A phenylalanine on one helix of the target, a colicin D immunity protein domain-containing protein from Tardiphaga, lay against a cluster of side chains from the 68-residue minibinder examined here. All structures and outcomes that follow were computed, so each verdict reflects a predicted interface and not a measured affinity.

Target: MSDVSREYRDIIEDYLSEKMAIGDLVDVYLRKFKSDYRKIPAEEFYVLDEIFACLDCLTTDVDLIAEKPDFYLNESQLKDHLVKALARLS

Starting binder: QLPIEELREIIFIYWYQIKQADSEEERENLVEAFLKFLEEQEKINKGKKEADEIIERAFKKLAYLFFN

A model of the two together, with the target as the first chain:
Amino acid sequence: MSDVSREYRDIIEDYLSEKMAIGDLVDVYLRKFKSDYRKIPAEEFYVLDEIFACLDCLTTDVDLIAEKPDFYLNESQLKDHLVKALARLS
Amino acid sequence: QLPIEELREIIFIYWYQIKQADSEEERENLVEAFLKFLEEQEKINKGKKEADEIIERAFKKLAYLFFN
């Protein structure tokens, strides 16, 4: 795993260990990813990009989730994705 | 009309190339090409739920990263 991916992994681990609130996770991760043009292996980028997409589609609006359940997700669903993503980065 | 998995793969390749671009000019050109590709696919796949959601997600991502 690259040093770049480890930086994102550390952010996710802080959230999952409750050292960071969900709003801070979203803000920190998306801002970091937006300005990050460092080169990493495609397989690592794939995982980081999937996490970005999940964070970008996170919502508390239950009607949006009901309308597009494969597009939007809630925090519980996000946590499931993050756990799987960490396993793929290792 | 592209199969869903090819659509996903092409979108990923564009995105990866954009993030790996060596210059702002190269990145801007790739973003323009990607937008044109997505607009074309949106027209071709209109009304196909899975494809529409894949394309919508790609547009949403671009809007966040380059247009907000």
């Amino acid at each position: 795993m690259s040093d770049v991916s480890r930086e994102y992994r550390d952010i996710i681990e802080d959230y999952l260990s409750e050292k960071m609130a969900i709003g801070d996770l979203v803000d920190v991760y998306l801002r970091k990813f937006k300005s990050d043009y460092r080169k990493i292996p495609a397989e690592e980028f794939y995982v980081l990009d999937e996490i970005f997409a999940c964070l970008d589609c996170l919502t508390t609006d239950v009607d949006l989730i009901a309308e597009k359940p494969d597009f939007y997700l809630n925090e519980s669903q996000l946590k499931d994705h993050l756990v799987k993503a960490l396993a793929r980065l290792s | 009309q592209l199969p869903i998995e090819e659509l996903r793969e092409i979108i990923f390749i564009y995105w990866y190339q954009i993030k790996q671009a060596d210059s702002e000019e190269e990145r801007e050109n790739l973003v323009e090409a990607f937008l044109k590709f997505l607009e074309e696919q949106e027209k071709i796949n209109k009304g196909k739920k899975e494809a529409d959601e894949i394309i919508e997600r790609a547009f949403k991502k671009l809007a966040y990263l380059f247009f907000n």

That phenylalanine was F45, covered by F12, W15, Y16 and K19 of the binder's first helix. The binder's third helix ran past target F71, D56 and F52 toward K34. Each mutant was made from the baseline, meaning the best binder so far, and compared with it.

## Positions 16 and 53

The first mutant, Y to I at position 16 with E to H at position 53, ranked worse. Isoleucine still touched target A42 and F45 but lacked the tyrosine's hydrogen bond to the I40 backbone. Histidine removed a negative charge near target D70 and stayed against F71. The missing bond was a plausible cause, though the mutations were not separated.

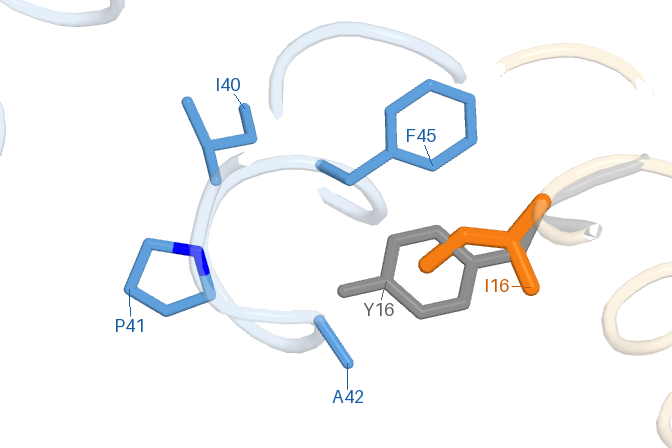
Y to I at position 16 beside target I40, A42 and F45, with the old side chain gray, the new one orange and target residues blue. Only one of the repeated predictions is pictured each time, with dashes for its possible hydrogen bonds; the text goes by what most predictions agree on, which may be fewer bonds.

## Positions 27 and 68

Combining R to F at position 27 with N to Y at position 68 left the ranking about the same. The arginine had rested against target Y37, which phenylalanine only grazed. At the binder's C terminus, tyrosine replaced a hydrogen bond to target K34 with packing.

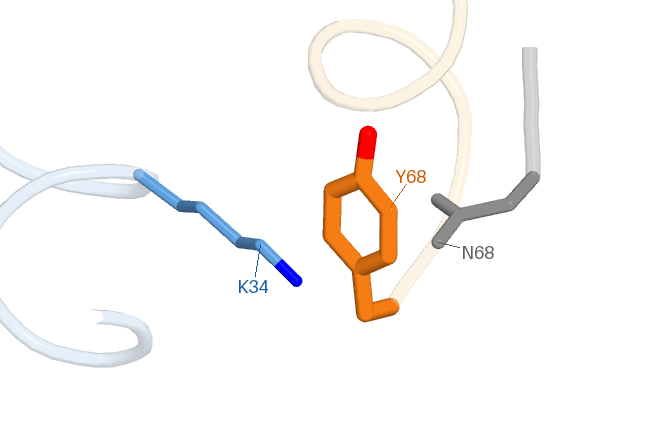
N to Y at position 68 near target K34, with the old binder superimposed on the new pose.

## Position 19

K to E at position 19 was strongly disfavored by the calculation. The lysine had donated hydrogen bonds to the backbone of target F33 and D36, and the mutant could not be placed reliably. Backbone carbonyl oxygens favor a positive donor, so a carboxylate was probably a poor match.

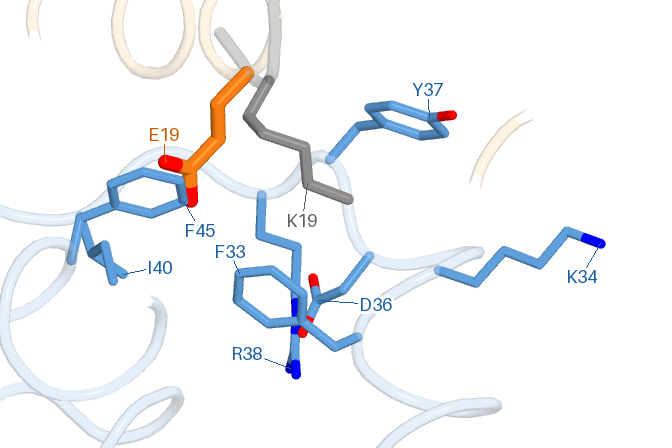
K to E at position 19, overlaid on the earlier pose among target F33, D36, Y37 and F45.

## Position 56

With E to R at position 56, the mutant scored about level with the baseline. The salt bridge to target K68 disappeared and contact with F71 became marginal, suggesting that this ion pair contributed little.

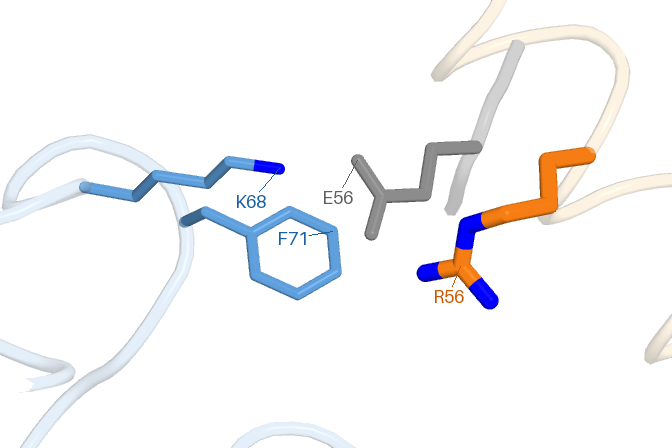
E to R at position 56 beside target K68 and F71.

## Positions 19 and 20

K to I at position 19 plus Q to V at position 20 scored far below the baseline. Isoleucine kept contact with target Y37 and F45, and valine with K39, but the hydrogen bonds to the F33 and D36 backbone were gone. Nonpolar contact may have been no substitute for those bonds, although the valine could also have contributed.

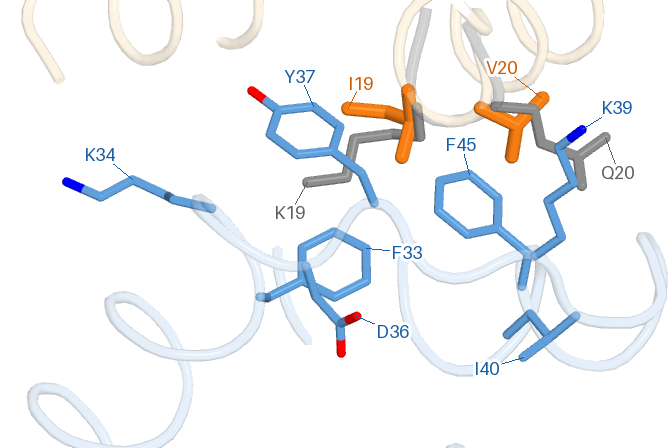
K to I at position 19 and Q to V at position 20, with target F33, D36, Y37, K39 and F45.

## Position 16

On its own, Y to V at position 16 ranked worse. The short side chain reached target F45 but lost both A42 and the bond to the I40 backbone. As with isoleucine, the result suggested that tyrosine's reach and hydroxyl were useful here.

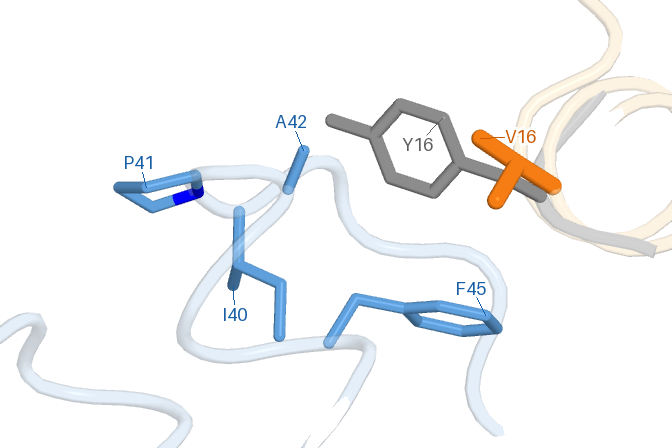
Y to V at position 16 near target I40, A42 and F45.

## Position 53

E to M at position 53 was neither favored nor disfavored. Methionine lay against target D70 and F71, removing the glutamate's like-charge approach to D70. That repulsion had apparently cost little.

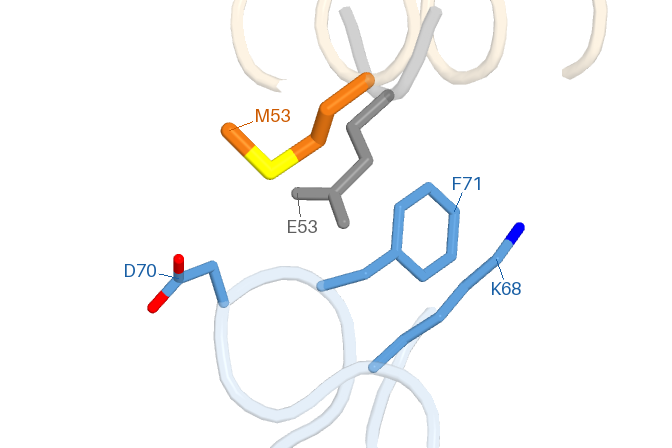
E to M at position 53 alongside target K68, D70 and F71.

## Position 68

Taken alone, N to Y at position 68 ranked with the baseline, which was still the starting binder. Packing against target K34 again replaced a hydrogen bond, consistent with a tolerant chain end.

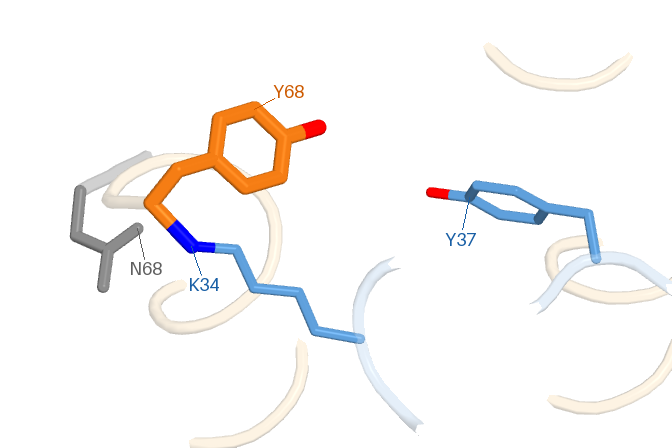
N to Y at position 68 by target K34, with the old binder fitted onto the new pose.

## Position 64

Y to F at position 64 was favored by the calculation and carried forward. The ring stayed against target L30, K34 and F52, and a backbone hydrogen bond to K34 appeared. Those side chains, counting the lysine's hydrocarbon stem, offer a largely nonpolar surface that probably suited a ring without a hydroxyl.

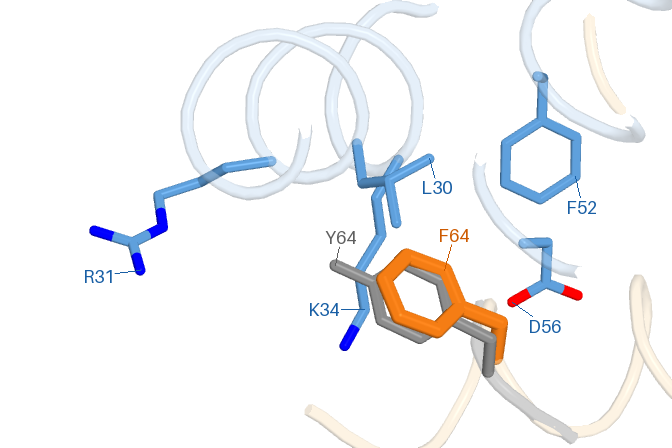
Y to F at position 64 among target L30, K34 and F52.

## Position 19

K to R at position 19 scored above the new baseline and was kept. Lysine had been bonding to the backbone of target F33, K34 and D36. Arginine retained the F33 and D36 bonds and the F45 contact, while leaning on F33 instead of Y37. Its broad, flat guanidinium group may have fitted better while still supplying positive charge and donors.

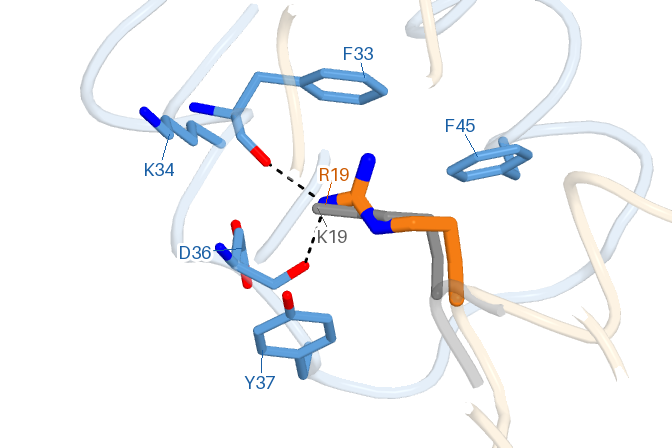
K to R at position 19 with target F33, K34, D36, Y37 and F45.

## Positions 57 and 60

Together, R to M at position 57 and K to R at position 60 ranked better, and both joined the baseline. Methionine gave up hydrogen bonds to the backbone of target D70 and F71 but lay against A53 as well as F71. R60 preserved the salt bridge and backbone bond to target D56, though not the C57 contact. Better nonpolar packing or better pairing with the aspartate could explain the gain, and neither mutation was tried alone.

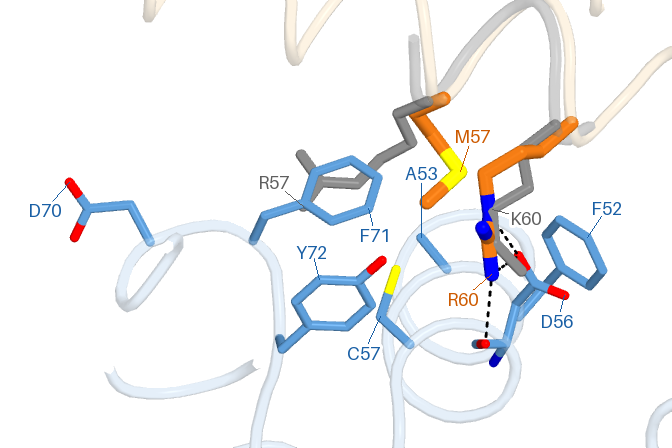
R to M at position 57 and K to R at position 60, near target A53, D56, D70 and F71.

## Position 20

The mutant with Q to M at position 20 ranked far worse. Glutamine had simply rested against target K39, and the calculation found no dependable arrangement with methionine. A polar side chain may be preferred here, but the contacts did not explain so large a drop.

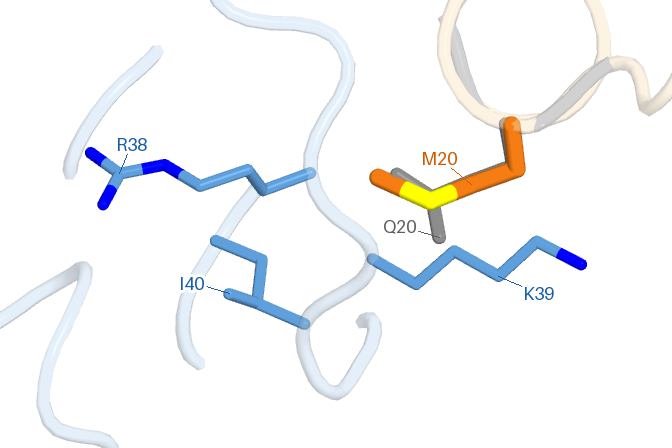
Q to M at position 20, overlaid on the earlier pose beside target R38, K39 and I40.

## Position 4

I to L at position 4 made no real difference to the ranking. Neither side chain touched the target consistently, and a new hydrogen bond from binder K49 to the target's E67 backbone brought no evident benefit.

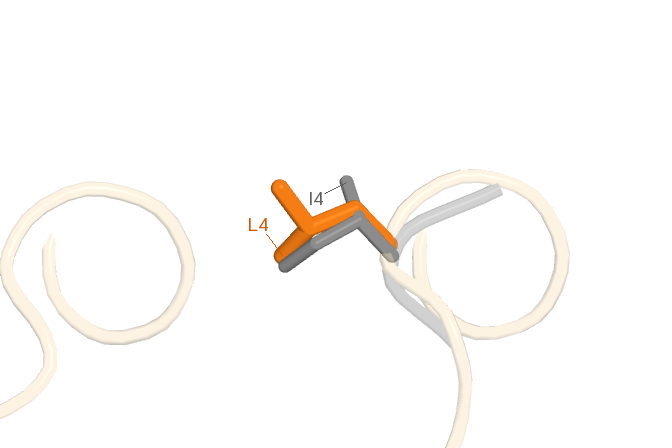
I to L at position 4, with no target residue near enough to draw.

## Positions 19 and 53

The calculation strongly disfavored R to K at position 19 combined with E to N at position 53. The binder adopted a different pose, with K19 against target Y46, no longer bonded to F33 and D36, and N53 hydrogen-bonded to target K34. Lysine had supported the original pose earlier, so the reversion alone was not an obvious explanation.

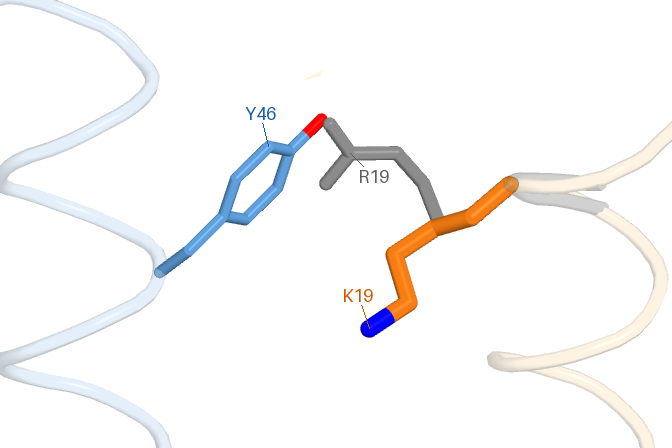
R to K at position 19 near target Y46, with the old binder superimposed on the new pose.

## Position 67

F to H at position 67 scored on a par with the baseline. Phenylalanine had only brushed target K34, whereas the mutant made a backbone hydrogen bond there. Binder R60 meanwhile lost its bond to the target's D56 backbone, perhaps offsetting any gain.

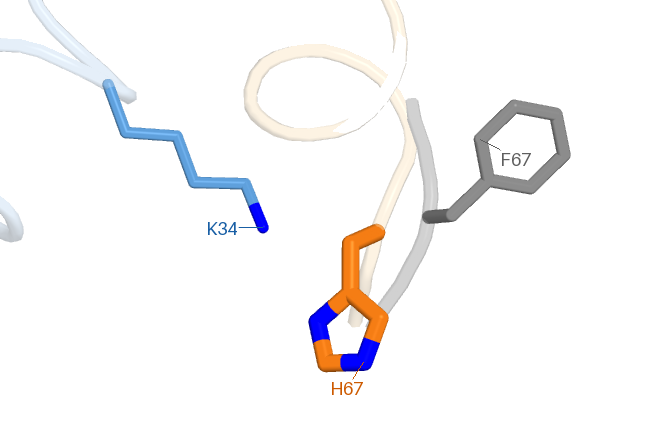
F to H at position 67 next to target K34.

## Position 42

After E to K at position 42, the ranking was essentially unchanged. This position on the binder's second helix made no lasting target contact with either charge.

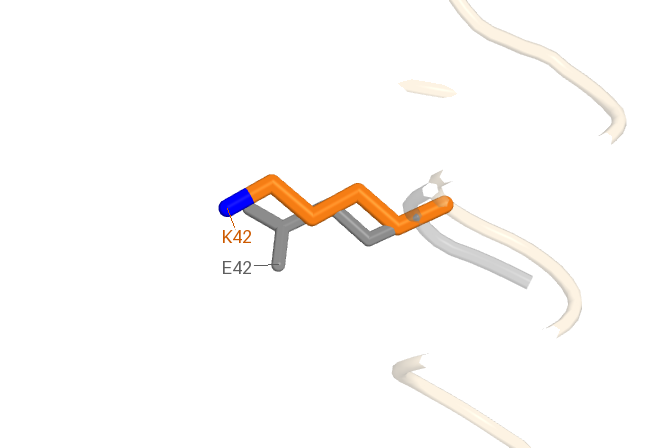
E to K at position 42, with no target residue within drawing range.

## Position 53

By itself, E to N at position 53 ranked about the same. Asparagine stayed against target F71 and added a hydrogen bond to K68. The earlier double mutant's fall therefore probably came from losing binder R19, alone or in combination with this mutation.

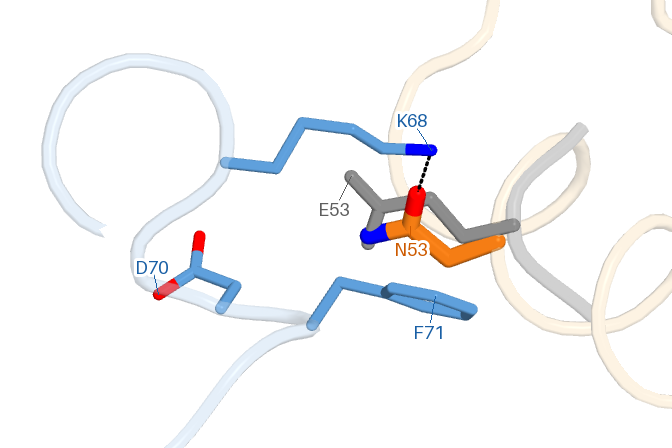
E to N at position 53 with target K68, D70 and F71.

## Position 61

K to L at position 61 scored far below the baseline. Leucine kept contact with target F52 but could not form the salt bridge to D49, and binder E53 and E56 lost interactions with target F71 and K68, respectively. Leaving D49 without a countercharge within the interface was the likely cost.

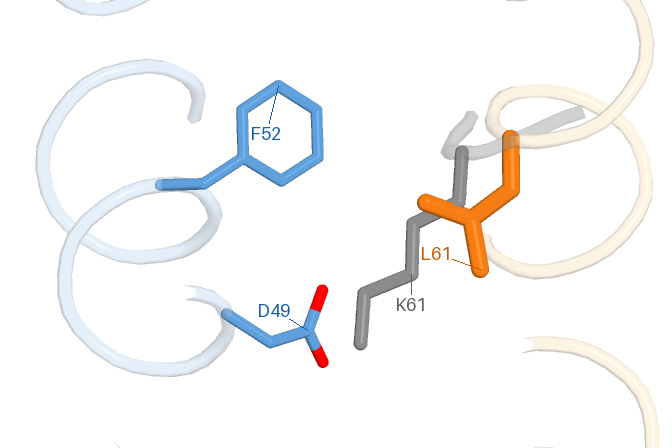
K to L at position 61 beside target D49 and F52.

## The resulting design

The best design overall carried K to R at position 19, R to M at position 57, K to R at position 60 and Y to F at position 64. It ranked far better than the start, and its interface was predicted with confidence.

Final binder: QLPIEELREIIFIYWYQIRQADSEEERENLVEAFLKFLEEQEKINKGKKEADEIIEMAFRKLAFLFFN

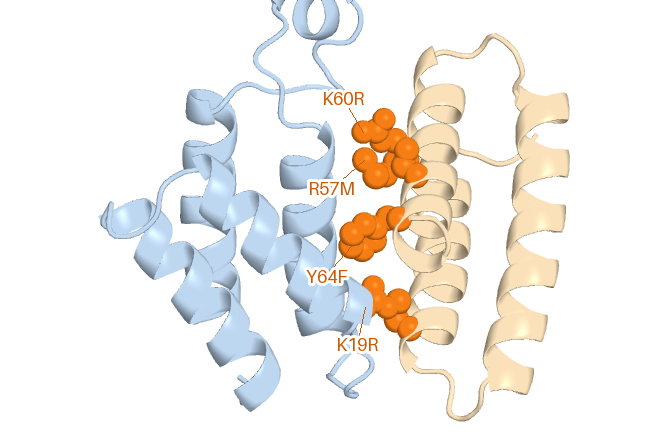
The whole final complex, with the target pale blue, the binder pale orange and side chains that differ from the start as orange spheres.

On the binder's first helix, the predictions favored aromatic cover for target F45, including a tyrosine at 16 that reached the I40 backbone. Binder F12 and W15 shared that surface but were never varied. Position 19 called for a positive hydrogen-bond donor, preferably arginine, facing the backbone of target F33 and D36, with glutamine retained at 20.

On the third helix, they favored lysine at 61 opposite target D49, phenylalanine at 64 against L30, F33, K34 and F52, and the pairing of methionine at 57 with arginine at 60 over A53, F71 and D56. Binder positions 4, 27, 42, 53, 56, 67 and 68 tolerated substitution without gain. The predictions argued against shorter branched side chains at 16, an acidic or probably a purely nonpolar residue at 19, methionine at 20, and trading the positive charge at 61 for a nonpolar side chain.